# Editing a minibinder at the edge of a glyoxalase-like domain

Let's begin with a valine. It sat on a loop of our target, a glyoxalase-like domain-containing protein from Alphaproteobacteria, where a 68-residue minibinder both hydrogen-bonded to its backbone and gathered around its side chain.

The target sequence: MIDYVSGELGLDHMLWAVPDLDEGSALFSAATGVTPGKGGSHAGFGTRNTLASLGDQLYFEVISVDPAQENFRERAERIGRLAAPEMHTFGIRGAGLEAYRDTARALGIDASDPVYMTRMRDDGVKLQWRSIYVSDPVWGDMIPFLIDWMDSPHPCEVTPKGLTMLEFAALHPRADELREIYGKLGVRVPVRRAVTPGFLLRLDTPKGEVLLT

The starting binder: MIIKRIPRKLEIDYGDYGYIAEIEIIEGDQAIIDVYPSSDDDEDDEEIREAIFEEVKELVLEELEENQ

The two are predicted to dock like this:
Amino acid sequence: MIDYVSGELGLDHMLWAVPDLDEGSALFSAATGVTPGKGGSHAGFGTRNTLASLGDQLYFEVISVDPAQENFRERAERIGRLAAPEMHTFGIRGAGLEAYRDTARALGIDASDPVYMTRMRDDGVKLQWRSIYVSDPVWGDMIPFLIDWMDSPHPCEVTPKGLTMLEFAALHPRADELREIYGKLGVRVPVRRAVTPGFLLRLDTPKGEVLLT
Amino acid sequence: MIIKRIPRKLEIDYGDYGYIAEIEIIEGDQAIIDVYPSSDDDEDDEEIREAIFEEVKELVLEELEENQ
């Protein structure tokens, strides 16, 4: 059995990008029986989200363009062009941001310095975190970003429950190469060989098993 | 999109060795293709697996495009 979640560089969450957040969240709710809860707005990044728990230290993110913002980042522009929902990318959790950045850069992957972000929960709790974002012309969104929640409570604690992750995998025609890169980065997400790059997420839900790609 | 998987198996001869390609077609123009030797007596060669994958991938992509 693969331990996706525990320890440094464990799976933290995955992103399901949708053309419209309300419509995408409603589609997810209809299919699963769980309505994702209000998340927040990523000020300056052009996105907003809704969230649902997948258990301890793990959550699911529905993400879309925030219509109240100008589109400031490449991610928001790509999401804004979507015709249909799709799995977008995933994040891993850890405090070793500079080490991850340096490892990624040594592999030729463009990695940011730590990026600090905050949001306010409706109950007045301020969340803050730091992330390493990555970009690569070959691997694109297949390389995960790293998130350090610092002293913040994890989003899984207050977001709607009822979902369990059965499987999460990266899909790629060059699966052996991608798997080797994951190994070097410390990423424990499985890689399966497939005709196009993407992801597979299998959930146990109140309405039965659901597969997202 | 939320869909059901449709599994298939193809038996492939490559020289003196047999291989299996297991194909799981997933709605949204995706398929998972796992290629492996048919038996312990068949050579497990990465270059052969890759060649078979590329050929099967082209057939699957053509099928997915025709069904759009």

Every structure here was modelled, and every verdict on binding was a prediction drawn from the modelled interface, with nothing measured.

That valine was V195. The binder's third strand ran alongside it, with A31 and I33 making backbone hydrogen bonds to target V195 and R193. The binder's first helix covered the same stretch, while its first two strands reached target L211. Each design was made from the best design so far and compared with it.

## 1. Q30Y

Tyrosine at binder position 30 brought a large predicted loss. The original glutamine, on the third strand, had rested against target L171 and hydrogen-bonded to T196 and to the backbone of V195 and T196. With tyrosine, the binder could not be placed reliably. A rigid ring was probably a poor substitute for a flexible amide that both donates and accepts hydrogen bonds.

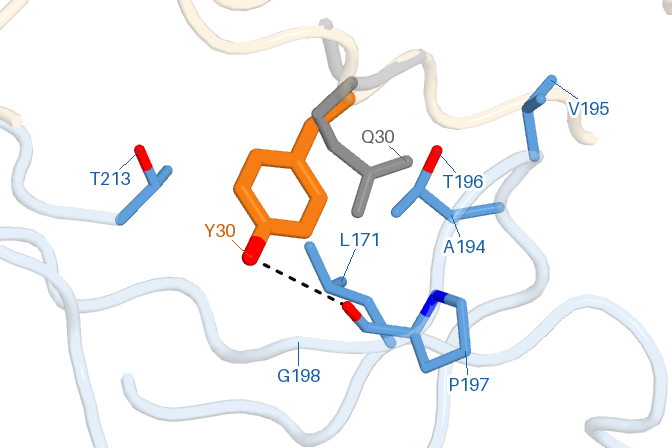
Q30Y is shown with the old side chain gray, the new one orange, and target residues including L171, V195 and T196 blue. Throughout, dashed lines are the polar contacts of just the one model drawn; the description keeps to bonds found in a majority of the models.

## 2. F53L

F53L, in the binder's first helix, was predicted to weaken binding. Phenylalanine had spanned target P173, R193 and A194, whereas leucine reached only R193. Binder V60 picked up a contact with target V195, but apparently that did not make up for the ring's broad surface.

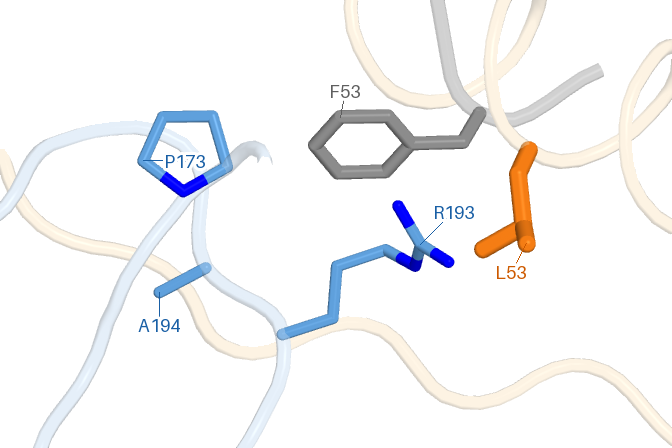
F53L is shown with target P173, R193 and A194.

## 3. Q30F

For Q30F, the predicted effect was negative. The ring only grazed target L171 and the stretch from V195 to G198, and glutamine's hydrogen bonds were gone. As with tyrosine, the likely lesson was that this loop needed a well-placed polar partner more than extra bulk.

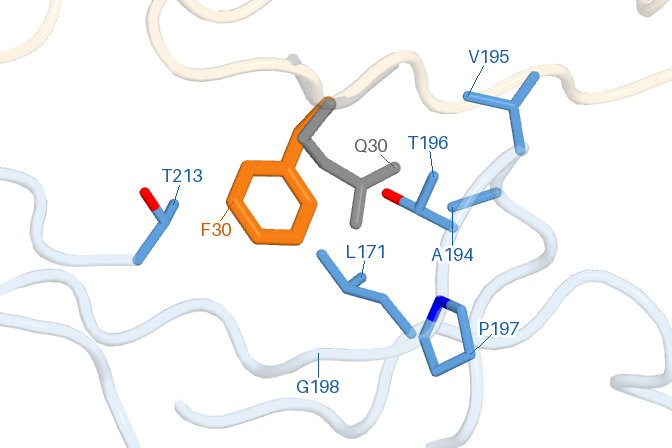
Q30F appears beside target L171 and residues A194 through G198.

## 4. A31P

Proline at binder position 31 was predicted to weaken binding sharply. Alanine had touched target V195 and paired with its backbone; the edited binder had no dependable placement. Proline's ring takes more room and removes the backbone amide hydrogen, and either could have disturbed this close approach.

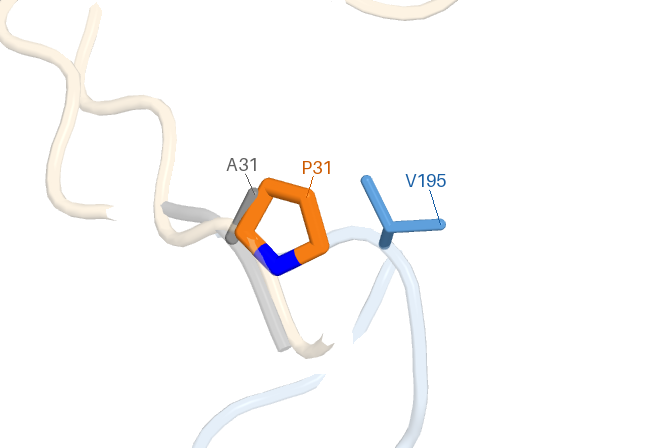
A31P is drawn next to target V195.

## 5. R5L/E24Q

Together, R5L and E24Q left predicted binding about the same. On the binder's first strand, R5 had touched target L211 while sitting near the like charges of R192 and R202; leucine made no lasting contact. On the second strand, E24's salt bridge to target R192 dwindled to a faint touch. Binder A31 and I33 also stopped nestling against target V195. Relief of repulsion may have offset these losses, though the paired edits left that open.

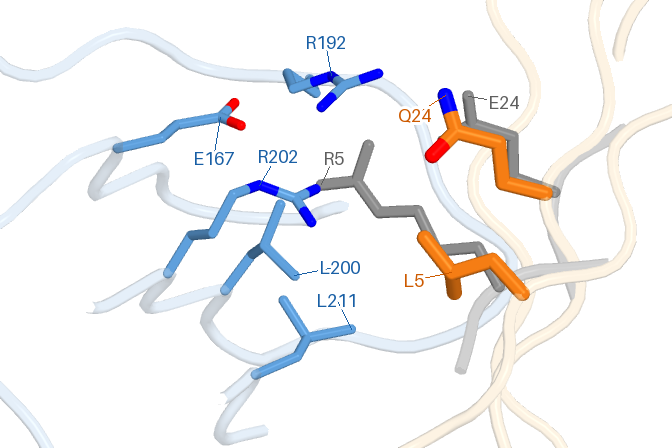
R5L/E24Q is shown with target residues including R192, R202 and L211.

## 6. R5Y

R5Y made little predicted difference. Like leucine, tyrosine removed the positive charge and found no steady partner. Binder E46 came against target D176, while A31 and I33 again lost their packing with target V195. Position 5 seemed to contribute little on balance.

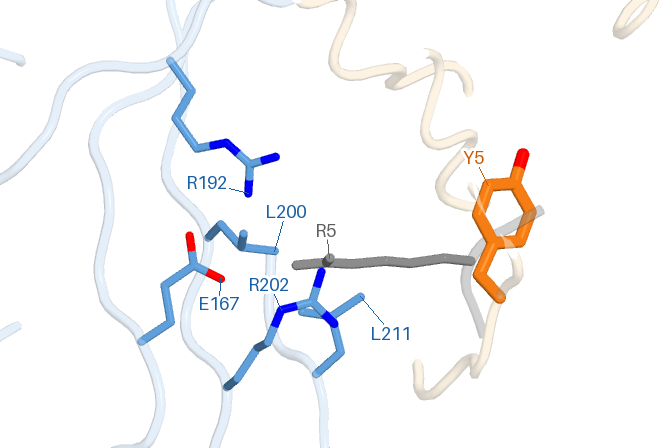
R5Y appears near target R192, R202 and L211.

## 7. Q30P

The predicted effect of Q30P was strongly negative. No trustworthy bound arrangement emerged, so there were no new contacts to inspect. Proline could not offer glutamine's side-chain hydrogen bonds to target V195 and T196, and it may also have distorted the strand. The starting binder remained the best design so far.

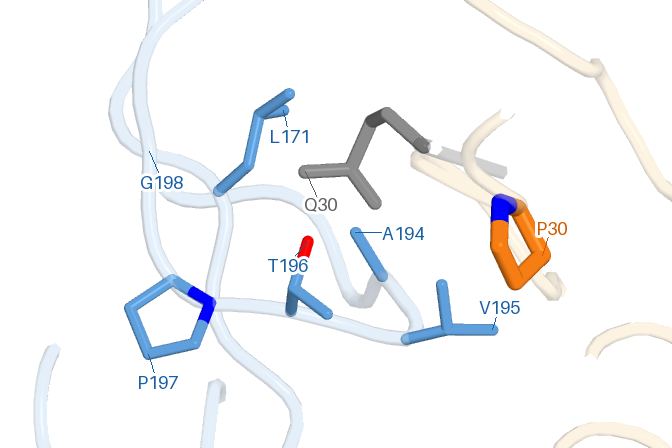
Q30P is laid onto the earlier design's pose, beside target L171, V195 and T196.

## 8. I3L/I33V

The pair I3L/I33V gave a predicted gain. In the binder's opening loop, I3 had only brushed target L211, whereas leucine settled against L211 and T213. On the third strand, the smaller V33 kept the backbone hydrogen bond to target R193 but gave up contact with V195.

Elsewhere, binder M1 met target W16, binder V60 met target V195, and binder E50 formed a salt bridge with target R193. Leucine's different branching may have suited its patch better, but neither edit could be credited alone. Both were carried forward in the new best design so far.

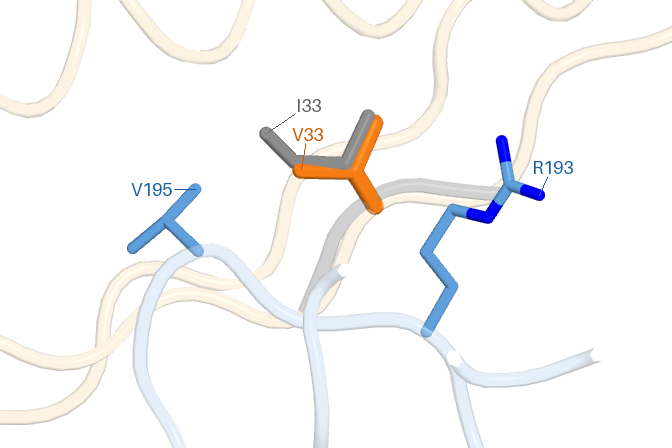
I33V is shown with target R193 and V195.

## 9. R5K/E50W

With R5K/E50W, the predicted effect was roughly neutral. Lysine kept the contact with target L211 and stayed near the positive R202, but lacked the salt bridge that binder R5 had by then formed with target E209. In the binder's first helix, tryptophan exchanged E50's salt bridge for packing against target P173, R174 and R193. Added surface perhaps balanced the lost charge pairs. Neither edit was kept.

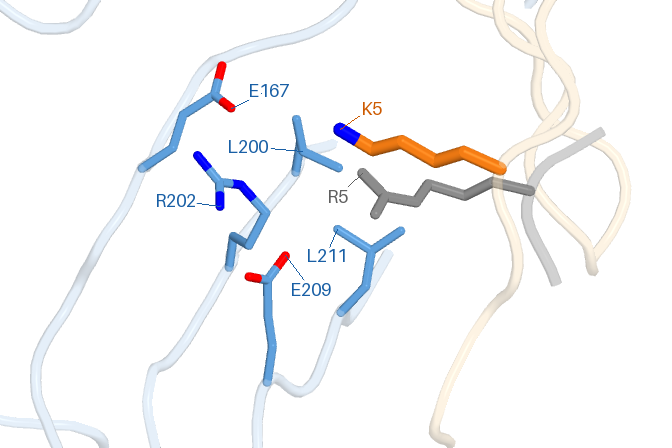
R5K is drawn with target residues including R202, E209 and L211.

## 10. A31W

A large predicted loss followed A31W. Surprisingly, tryptophan preserved both the packing and the backbone hydrogen bond with target V195. The changes lay elsewhere: binder Q30 lost a hydrogen bond to target T196, and binder M1 left target W16 and L27. Meanwhile, binder I2 and I32 gained contacts with target V210 and L200, respectively, and binder D34 formed a salt bridge with target R192.

These mixed changes did not fully explain so large a loss. Possibly a position that suited alanine could take a bigger residue only by shifting the binder.

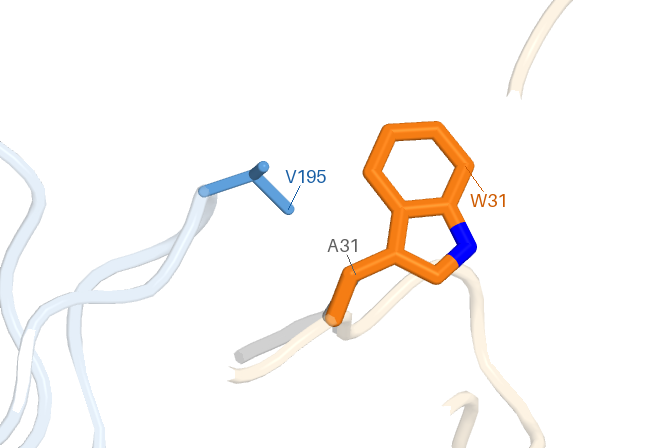
A31W appears beside target V195.

## 11. I32F/V33I

I32F/V33I, on the binder's third strand, was predicted to weaken binding. Phenylalanine kept I32's contacts with target L171 and R192 and added A194 and L200. The restored I33 touched target V195 but lost the backbone hydrogen bond to R193. Binder I26 and F53 also parted from target T213 and A194, respectively.

Isoleucine at 33 had made that backbone bond in the starting binder, so the neighbouring ring may have displaced the strand, although it was never tested alone.

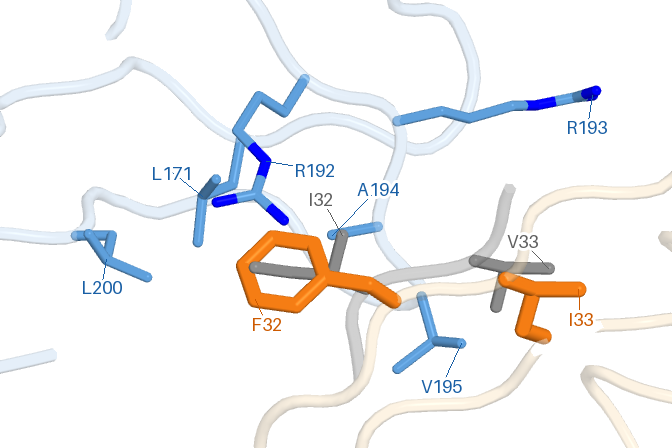
I32F/V33I is shown with target L171, L200 and residues R192 through V195.

## 12. I32G

Removing the side chain with I32G produced a predicted loss. Where isoleucine had leaned on target L171 and R192, glycine merely skimmed R193 and A194. Binder L3 lost target T213, and binder F53 lost target A194. Isoleucine probably offered a useful combination of moderate hydrophobic bulk and a preference for strand geometry.

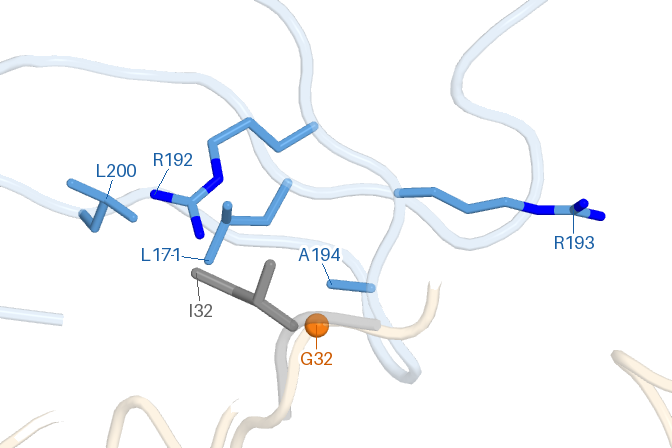
I32G is drawn with target L171, R192, R193, A194 and L200.

## 13. I32V/F53R

For I32V/F53R, the predicted effect was severely negative, and the binder's position became uncertain. Valine shortened the side chain that had met target L171 and R192. Arginine put a positive charge where the ring had covered target P173, R193 and A194. Repulsion from R193 and poorer packing were both plausible, but the edits could not be separated.

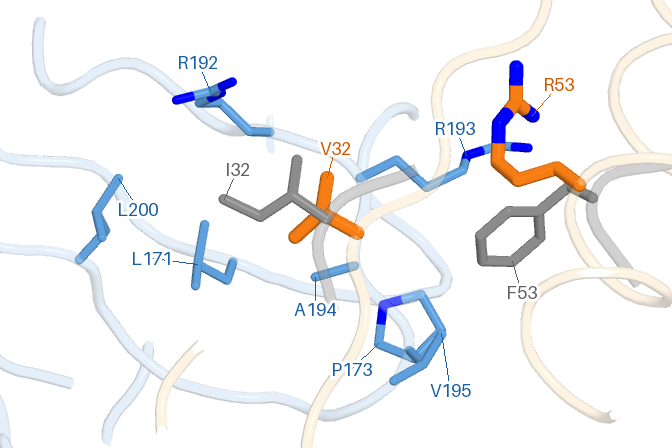
I32V/F53R is laid onto the earlier design's pose, near target L171, P173, R192 and R193.

## 14. A31F/K57E

A31F/K57E was predicted to weaken binding greatly. Both original residues, one on the binder's third strand and one on its first helix, had touched target V195. After the edits, no reliable complex emerged. Crowding at position 31 would fit the earlier designs, though the charge reversal at 57 could also have contributed.

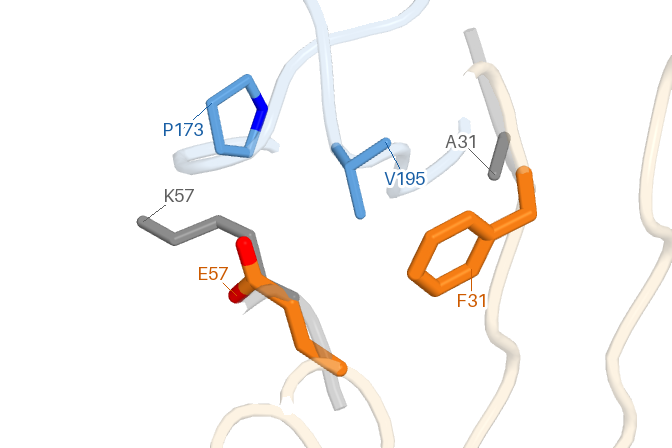
A31F/K57E appears with target P173 and V195.

## 15. E27N

E27N was predicted to strengthen binding. Glutamate, in the loop between the binder's second and third strands, had lacked a steady partner. Asparagine hydrogen-bonded to target T213 and the backbone of L211, probably helped by an amide that can donate hydrogen bonds, as a carboxylate cannot.

Binder I26 also gained target L200, and binder E46 no longer sat near the like charge of target D176. Binder L3 and F53 lost their contacts with target T213 and A194, respectively. The edit was kept.

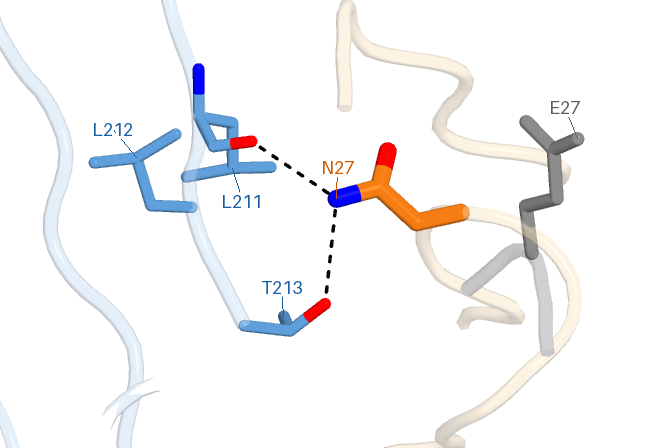
E27N is shown with target L211, L212 and T213.

## What the predictions favored

The best design overall carried I3L/E27N/I33V, a large predicted gain over the start.

Its sequence: MILKRIPRKLEIDYGDYGYIAEIEIINGDQAIVDVYPSSDDDEDDEEIREAIFEEVKELVLEELEENQ

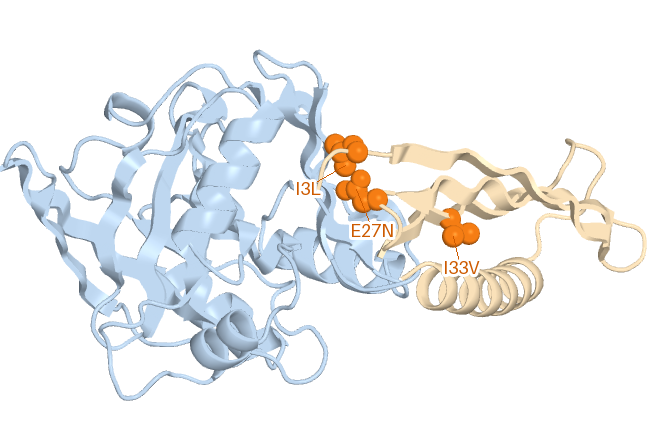
The whole final complex is shown with the target pale blue, the binder pale orange, and the side chains changed by I3L/E27N/I33V as orange spheres.

So what did this target want? The predictions favored a binder strand paired with the backbone of target R193 and V195. Along it, they preferred glutamine at 30 for hydrogen bonds to the target loop, a small alanine at 31, and a medium-sized, branched isoleucine at 32. On the binder's helix, aromatic F53 covered target P173 and R193, while K57, V60 and L61 gathered around target V195.

Near target L211 and T213, the predictions favored a neutral amide at binder position 27, along with leucine at 3, which was tested only together with valine at 33. Binder position 5 tolerated several side chains, as 24 and 50 each tolerated an edit made alongside it.

The choices to avoid were aromatic rings or proline at binder position 30, bulk or proline at 31, glycine and possibly a large ring at 32, and giving up the ring at 53.